# Designing a nanobody against a helix-turn-helix regulator

The target was a helix-turn-helix transcriptional regulator from Paracoccus pantotrophus, possibly a single domain of it.

Target sequence: MKLRAIRESKGLSQAQLGELIGKDQATVQRAETMHKSAKLETYIACADALGVELSDIFTESRSDEEALLVIAYRSASSAARSRVLANLSEAEALPTEDDSRAKKADKGLGG

Starting nanobody (VHH, 113 residues): DVQLVESGGGLVQPGGSLRLSCAASESIFRLKSMAWYRQGPGEQRELVAVITFIGGTMYADSVKGRFTISRDNAKNMVYLLMSNLRPEDTAVYYCNRLKEDPWGQGTQVTVSS

Computed backbone of the complex, before any changes:
Amino acid sequence: MKLRAIRESKGLSQAQLGELIGKDQATVQRAETMHKSAKLETYIACADALGVELSDIFTESRSDEEALLVIAYRSASSAARSRVLANLSEAEALPTEDDSRAKKADKGLGG
Amino acid sequence: DVQLVESGGGLVQPGGSLRLSCAASESIFRLKSMAWYRQGPGEQRELVAVITFIGGTMYADSVKGRFTISRDNAKNMVYLLMSNLRPEDTAVYYCNRLKEDPWGQGTQVTVSS
Repeated sequence: MKLRAIRESKGLSQAQLGELIGKDQATVQRAETMHKSAKLETYIACADALGVELSDIFTESRSDEEALLVIAYRSASSAARSRVLANLSEAEALPTEDDSRAKKADKGLGG
Repeated sequence: DVQLVESGGGLVQPGGSLRLSCAASESIFRLKSMAWYRQGPGEQRELVAVITFIGGTMYADSVKGRFTISRDNAKNMVYLLMSNLRPEDTAVYYCNRLKEDPWGQGTQVTVSS
């Protein structure tokens, strides 16, 4: 469940998102915690107001790198997409499981 | 790729009114929520108002009752009608698709006492 993270990345409080969709803060809170009383309508309205797909709210958490790659690819021009696919087709090996942890373990030298 | 052009800013007396306009390309505007932000001198950019594609609205507490956001989906335009302006409303105003890059140049609003 990613509704809270997406809302916060857009700079909206629960009350503000509620206002946009004609609901109160408590309704948004129930949706974010997947309360049994939360309605599909509310999730759809939140996705529409936040400018994301409904599936983005319910997507299982993956690495931040994979999420950024998908977003960047979807936003790219046709020419840029083709270039990325060509570059990846030339890649020799998949990253190991530890690659993302190694990046986090760097002492802020990435920049 | 993204073209957002803000206009309508200027110098206005306290208590006055201005209407800001935002032109966006159709590919950006279609089915998306649009927002106005403002940034005063030495301040962080703050959210002012949001309008969803179907017309839902939200306003920052500091502007409720004074500002009105609207949109014309046929023209790919978003507007901010600012009434009863105060010196603290002085800022560069930006139109944006909920913090998505890139940003426009903004339009300066100055409310002189």

All structures and binding effects here were computed rather than measured, and may be mistaken. Numbering runs sequentially along each chain, without an antibody scheme.

The site comprised the target's helical residues S9, K10, Q16, E19, L20, D48, A49 and L50, and loop residues G11, L12 and G51. The nanobody initially met it with CDR1 near target A49 and G51, CDR2 around L20, CDR3 at K10, and its framework K64 in a salt bridge with E19.

Each candidate changed the baseline, meaning the best binder so far, and was compared with it.

## 1. Candidate S33D/Y59R/L98I

The S33D/Y59R/L98I substitutions greatly reduced predicted affinity. In CDR1, S33 had hydrogen-bonded to the backbone of target A49. In CDR2, Y59 had grazed target E19, and in CDR3, L98 had rested against target K10 and L50. The variant could not be placed reliably, so its contacts were unknown. Aspartate may have been a poor partner for the target backbone, but no single change could be blamed.

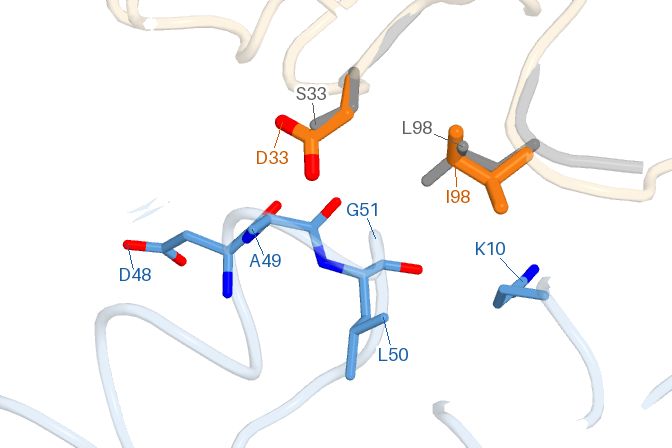
S33D and L98I near target K10, A49 and L50, overlaid on the earlier pose, with old side chains gray, new ones orange and target residues blue. Dashes in these pictures mark polar contacts in a single prediction; the description keeps to bonds found in a majority of the models.

## 2. Candidate T52I/T57N/L98W

After T52I/T57N/L98W, the binder was predicted to hold on far more loosely than the baseline. CDR2's T52 had sat against target L20 and A49, with T57 at the fringe. No dependable pose emerged. Larger side chains at 52 and 98 may have crowded the interface.

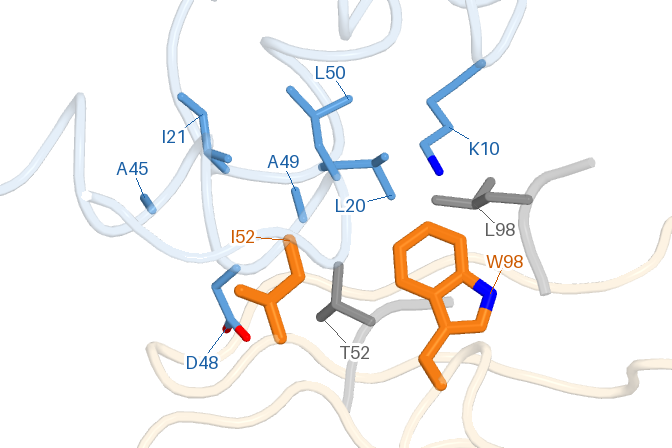
T52I and L98W near target K10, L20, A49 and L50.

## 3. Candidate V50T

The V50T variant was expected to bind worse. This CDR2 position touched target L20 both before and after. Threonine resembles valine in shape but replaces a methyl with a hydroxyl, so the likely cost was putting a polar group against a nonpolar leucine.

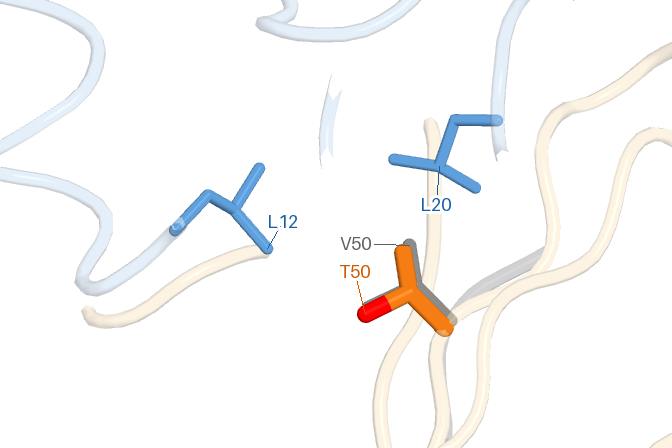
V50T beside target L12 and L20.

## 4. Candidate F53Y/Y59I/K99Q

For F53Y/Y59I/K99Q, predicted binding was up. CDR2 position 53 had no stable target contact with either ring, position 59 still only brushed target E19, and Q99 in CDR3 lay against target K10 as K99 had. Removing a positive charge beside that lysine plausibly eased repulsion, although the contacts did not explain the gain and no change was tested alone. All three entered the baseline.

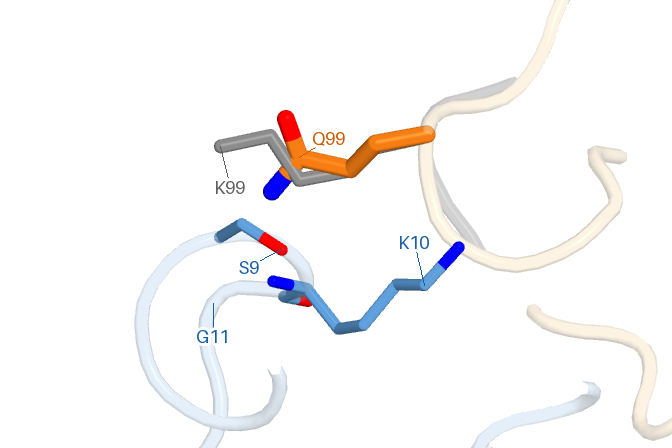
K99Q beside target S9, K10 and G11.

## 5. Candidate K32L/G56E/L98T

The K32L/G56E/L98T substitutions sharply lowered predicted affinity, leaving no trustworthy pose. CDR1's K32 had hydrogen-bonded to the backbone of target G51, which a leucine side chain cannot do. The candidate also put a charge at CDR2's G56, on the edge of target L20, and shortened L98 beside target K10. Any of these could have contributed.

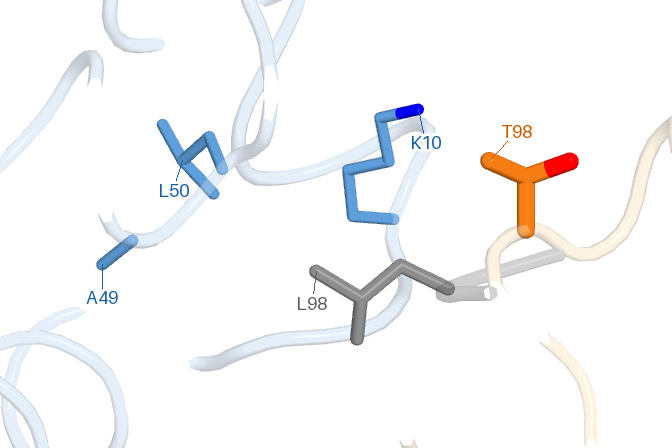
L98T near target K10, A49 and L50, overlaid on the earlier pose.

## 6. Candidate S33N/Q99E/E100K

After S33N/Q99E/E100K, the modelled hold was much looser than the baseline's, and the binder's placement was uncertain. CDR3's E100 had formed a salt bridge with target K10, so reversing its charge probably turned attraction into repulsion. A glutamate at 99 did not rescue the combination, which also replaced the serine bonded to target A49.

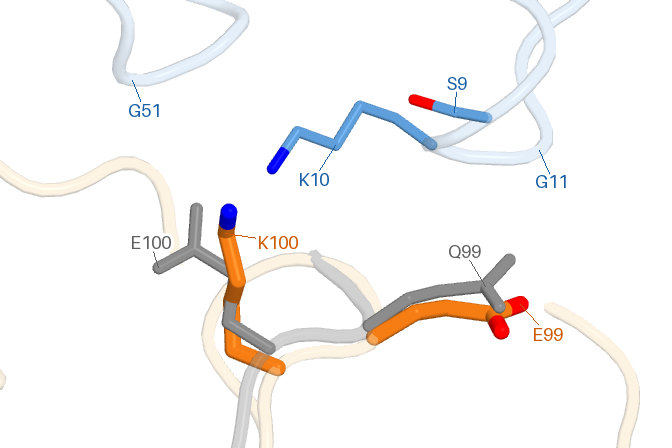
E100K and Q99E near target S9, K10 and G11, overlaid on the earlier pose.

## 7. Candidate G56V/L98D/E100D

The G56V/L98D/E100D variant was predicted to bind far worse and had no reliable pose. Two aspartates near target K10 might seem attractive, but one removed L98's nonpolar surface and the other shortened E100's reach. Valine also added bulk near target L20. More negative charge was apparently not enough.

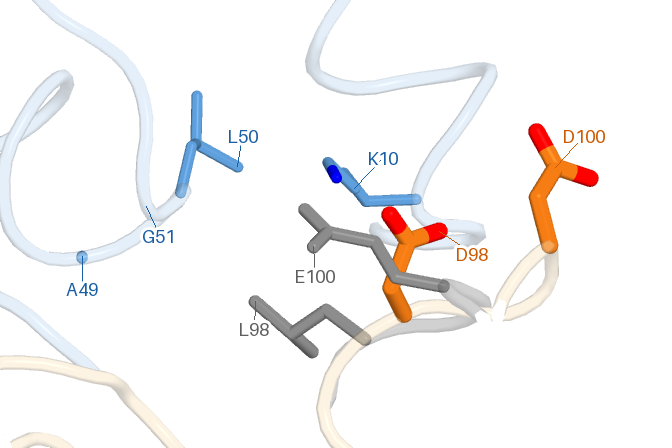
L98D and E100D near target K10 and L50, overlaid on the earlier pose.

## 8. Candidate I51F

For I51F, computed binding was steeply down, with no convincing placement. I51 had only skimmed target L20, so direct contacts did not explain the loss. This residue usually faces into a nanobody's core, where a bulky ring may have distorted CDR2.

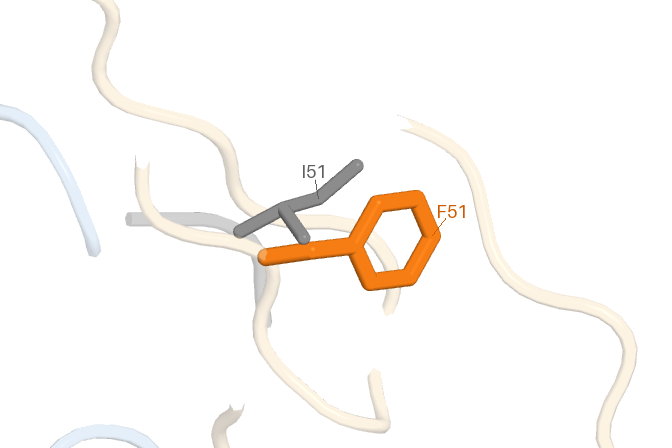
I51F, with no target residue close enough to be drawn.

## 9. Candidate V50I/M58D/L98N

The V50I/M58D/L98N substitutions greatly weakened predicted affinity, and the complex could not be modelled with confidence. CDR2's M58 had stretched across target Q16, E19 and L20, where a short aspartate would cover less surface and might repel E19. V50 also grew beside target L20 and position 98 became polar, so the cause remained ambiguous.

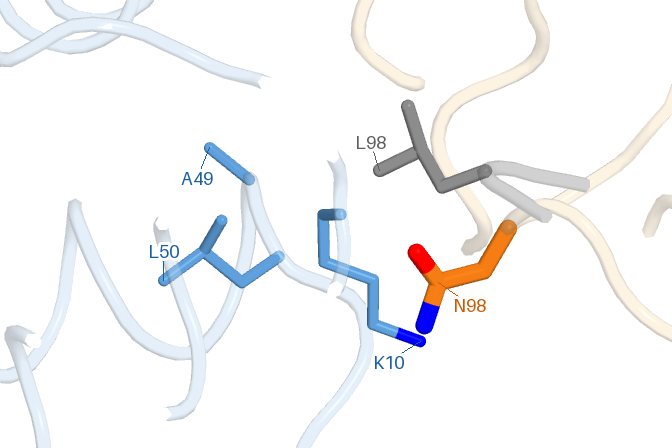
L98N near target K10, A49 and L50, overlaid on the earlier pose.

## 10. Candidate S33P/T52P/L98T

After S33P/T52P/L98T, the binder was expected to hold on more loosely than the baseline. P33 gave up serine's hydrogen bond to target A49 and lay against target L50 and G51. P52 still met target L20 and A49, and T98 still met K10. Keeping the same partners did not guarantee an equally good fit, but these contacts could not identify the costly change.

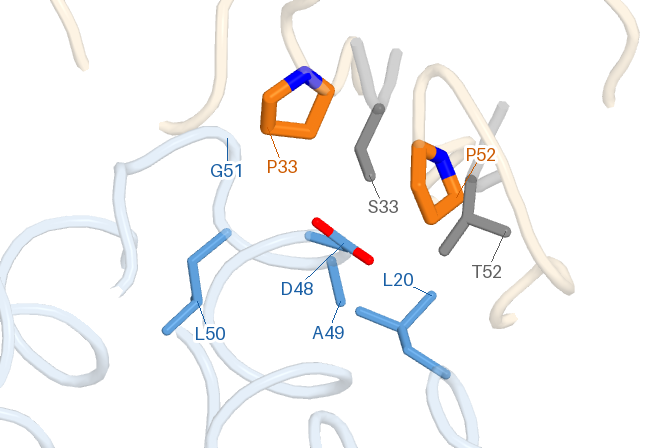
S33P and T52P near target L20, A49, L50 and G51.

## 11. Candidate V50F/T52F/M58Q

The V50F/T52F/M58Q variant was predicted to bind much worse, and no credible pose was found. All three original residues had touched target L20. Two aromatic rings may have overfilled that space, while glutamine made position 58 more polar.

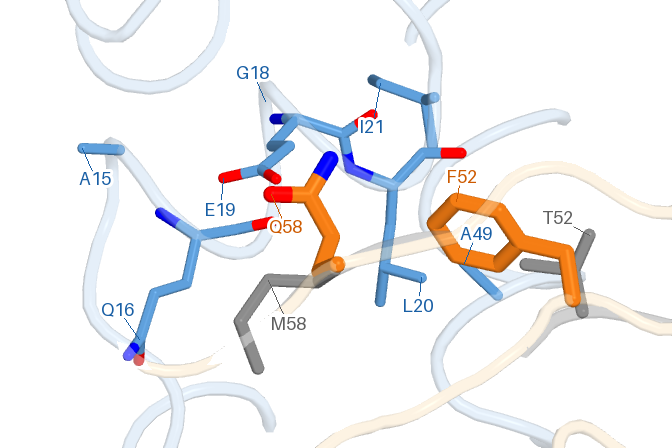
M58Q and T52F near target Q16, E19, L20 and A49, overlaid on the earlier pose.

## 12. Candidate S33P

For S33P alone, predicted binding was up. Serine's hydrogen bond to target A49 gave way to a proline ring nestled against target A49, L50 and G51. The broader contact, perhaps with a stiffer CDR1, seemed to outweigh the lost bond. This suggested that candidate 10 had suffered from T52P, L98T or the combination.

S33P joined the baseline. In the updated model, the backbones of binder I59 and L98 hydrogen-bonded to target E19 and K10, respectively.

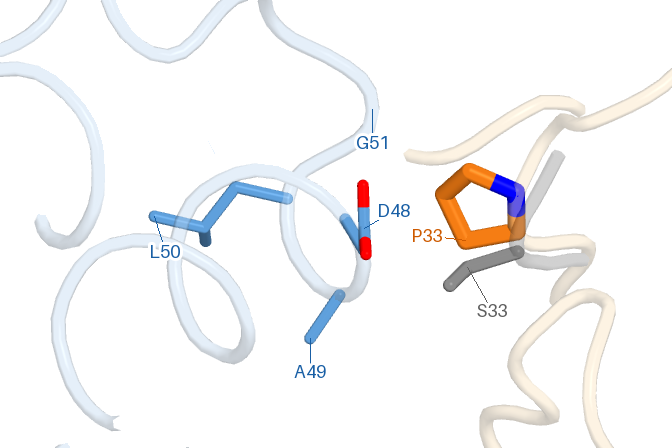
S33P beside target D48, A49, L50 and G51.

## 13. Candidate L98G

The L98G substitution strongly reduced predicted affinity. Glycine kept the backbone hydrogen bond to target K10 but lost leucine's side-chain contacts with target K10 and L50. Binder Q99 also lost touch with K10, and I59's bond to target E19 disappeared. Leucine therefore seemed to help seat the binder, consistent with the poor showing of earlier combinations that replaced it.

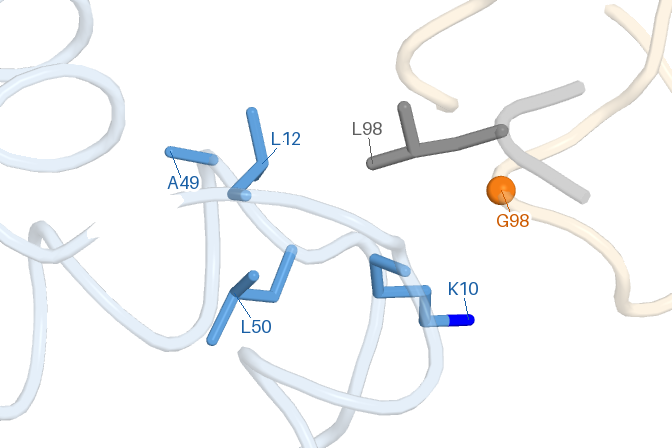
L98G near target K10, L12, A49 and L50.

## 14. Candidate P33S/L98I/E100S

After P33S/L98I/E100S, the predicted hold was far looser than the baseline's, with no dependable pose. The candidate undid the favorable proline, moved the branch point of the side chain facing target K10 and L50, and removed the charge that paired with K10. These effects could not be separated.

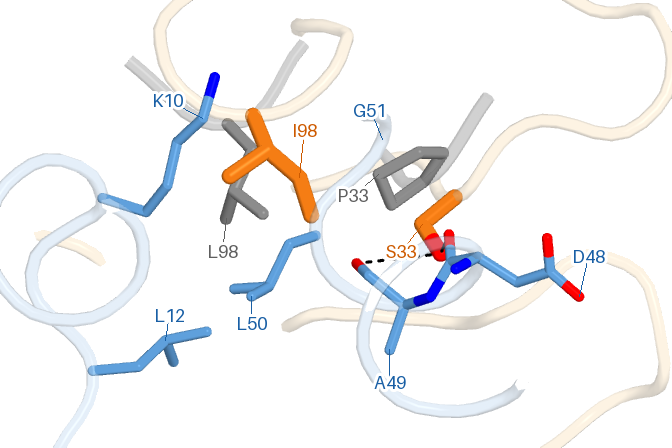
P33S and L98I near target K10, A49, L50 and G51.

## 15. Candidate P33V/T57R/I59Y

The P33V/T57R/I59Y variant was computed to bind far worse. V33 only grazed target D48 through G51, and neighboring binder K32 lost its hydrogen bond to G51. Y59 lacked I59's backbone bond to target E19, while R57 stayed peripheral, like the threonine. A looser CDR1 was one plausible cause.

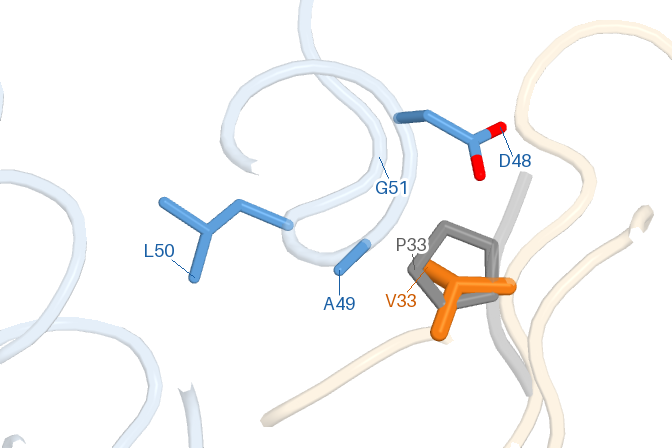
P33V near target D48, A49, L50 and G51, with the old binder overlaid on the new pose.

## 16. Candidate T57V

For T57V, predicted binding was essentially flat, and the baseline kept threonine. Both side chains made only glancing contact with target E19 and L20, which probably explained the tolerance. Binder I59's backbone bond to E19 vanished without evident cost, suggesting that it contributed little.

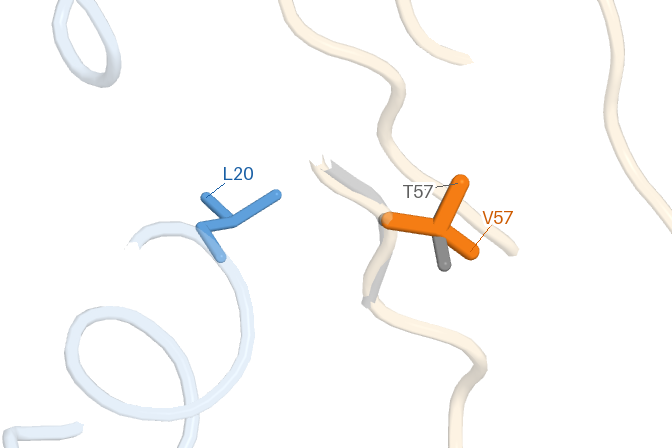
T57V beside target L20.

## 17. Candidate P33V

The P33V substitution alone greatly reduced predicted affinity and left the pose unresolved. It could thus have accounted for the loss in candidate 15. Valine and proline are both small and nonpolar, so the fit against target A49, L50 and G51 probably depended on proline's ring shape or backbone constraint.

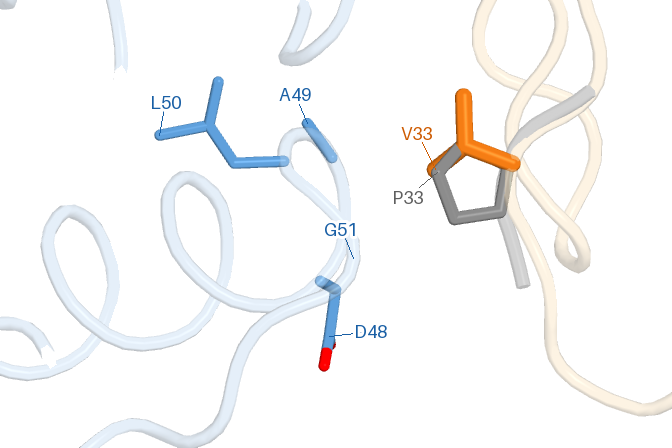
P33V near target D48, A49, L50 and G51.

## 18. Candidate V50A/G56R/E100D

After V50A/G56R/E100D, the binder was predicted to hold on more loosely than the baseline. A50 still touched target L20, and R56 gained contact with target L20, I21 and G22. However, D100 made no lasting contact, perhaps being too short to reach target K10. Binder P33 also lost target L50, while M58's contact and I59's bond with target E19 disappeared. The new contacts apparently did not offset the losses.

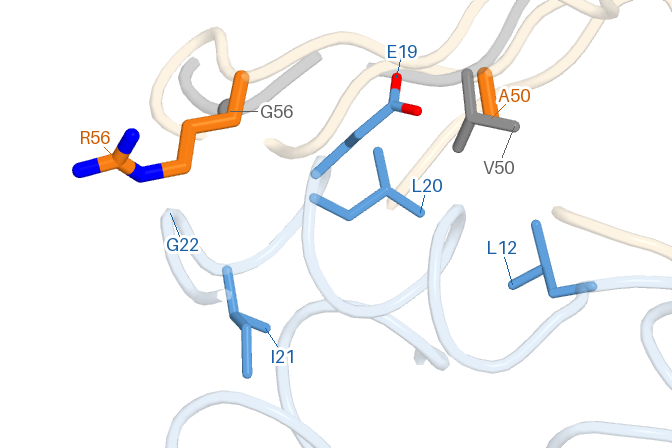
G56R and V50A near target L12, L20, I21 and G22.

## The resulting design

The best design was candidate 12, carrying S33P/F53Y/Y59I/K99Q. It was predicted to bind far better than the starting nanobody, with moderate confidence in the modelled interface.

Final sequence: DVQLVESGGGLVQPGGSLRLSCAASESIFRLKPMAWYRQGPGEQRELVAVITYIGGTMIADSVKGRFTISRDNAKNMVYLLMSNLRPEDTAVYYCNRLQEDPWGQGTQVTVSS

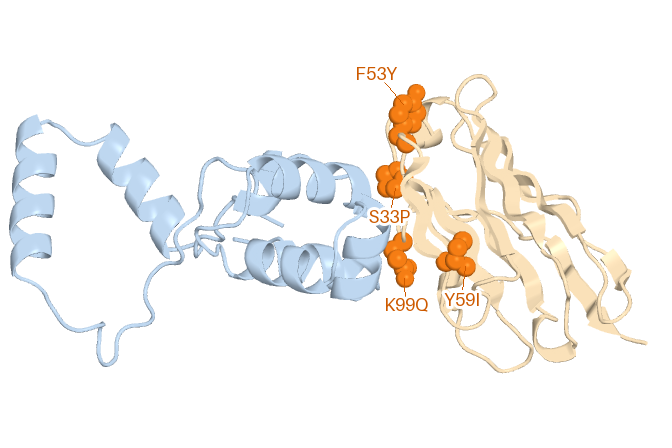
The final complex, with the target pale blue, the binder pale orange and side chains that differ from the start shown as orange spheres.

## What this target wants from a binder

At target A49, L50 and G51, the predictions favored proline at binder position 33, beside a K32 that hydrogen-bonded to the target backbone. Serine did less well there, and valine much less well.

Around target L20, they favored a close, largely nonpolar fit from binder V50, T52 and M58, with K64 pairing with nearby target E19. Position 57 tolerated threonine or valine.

At target K10, they favored leucine at binder position 98, which also reached target L50, and the long acidic side chain of E100. Neutral Q99 belonged to the best design, although its benefit was never separated from F53Y and Y59I.

Single changes argued against a hydroxyl at binder position 50, a bulky ring at 51, valine at 33 and glycine at 98. With less certainty, combinations argued against crowding target L20, making binder M58 or L98 polar, and shortening, neutralizing or reversing E100.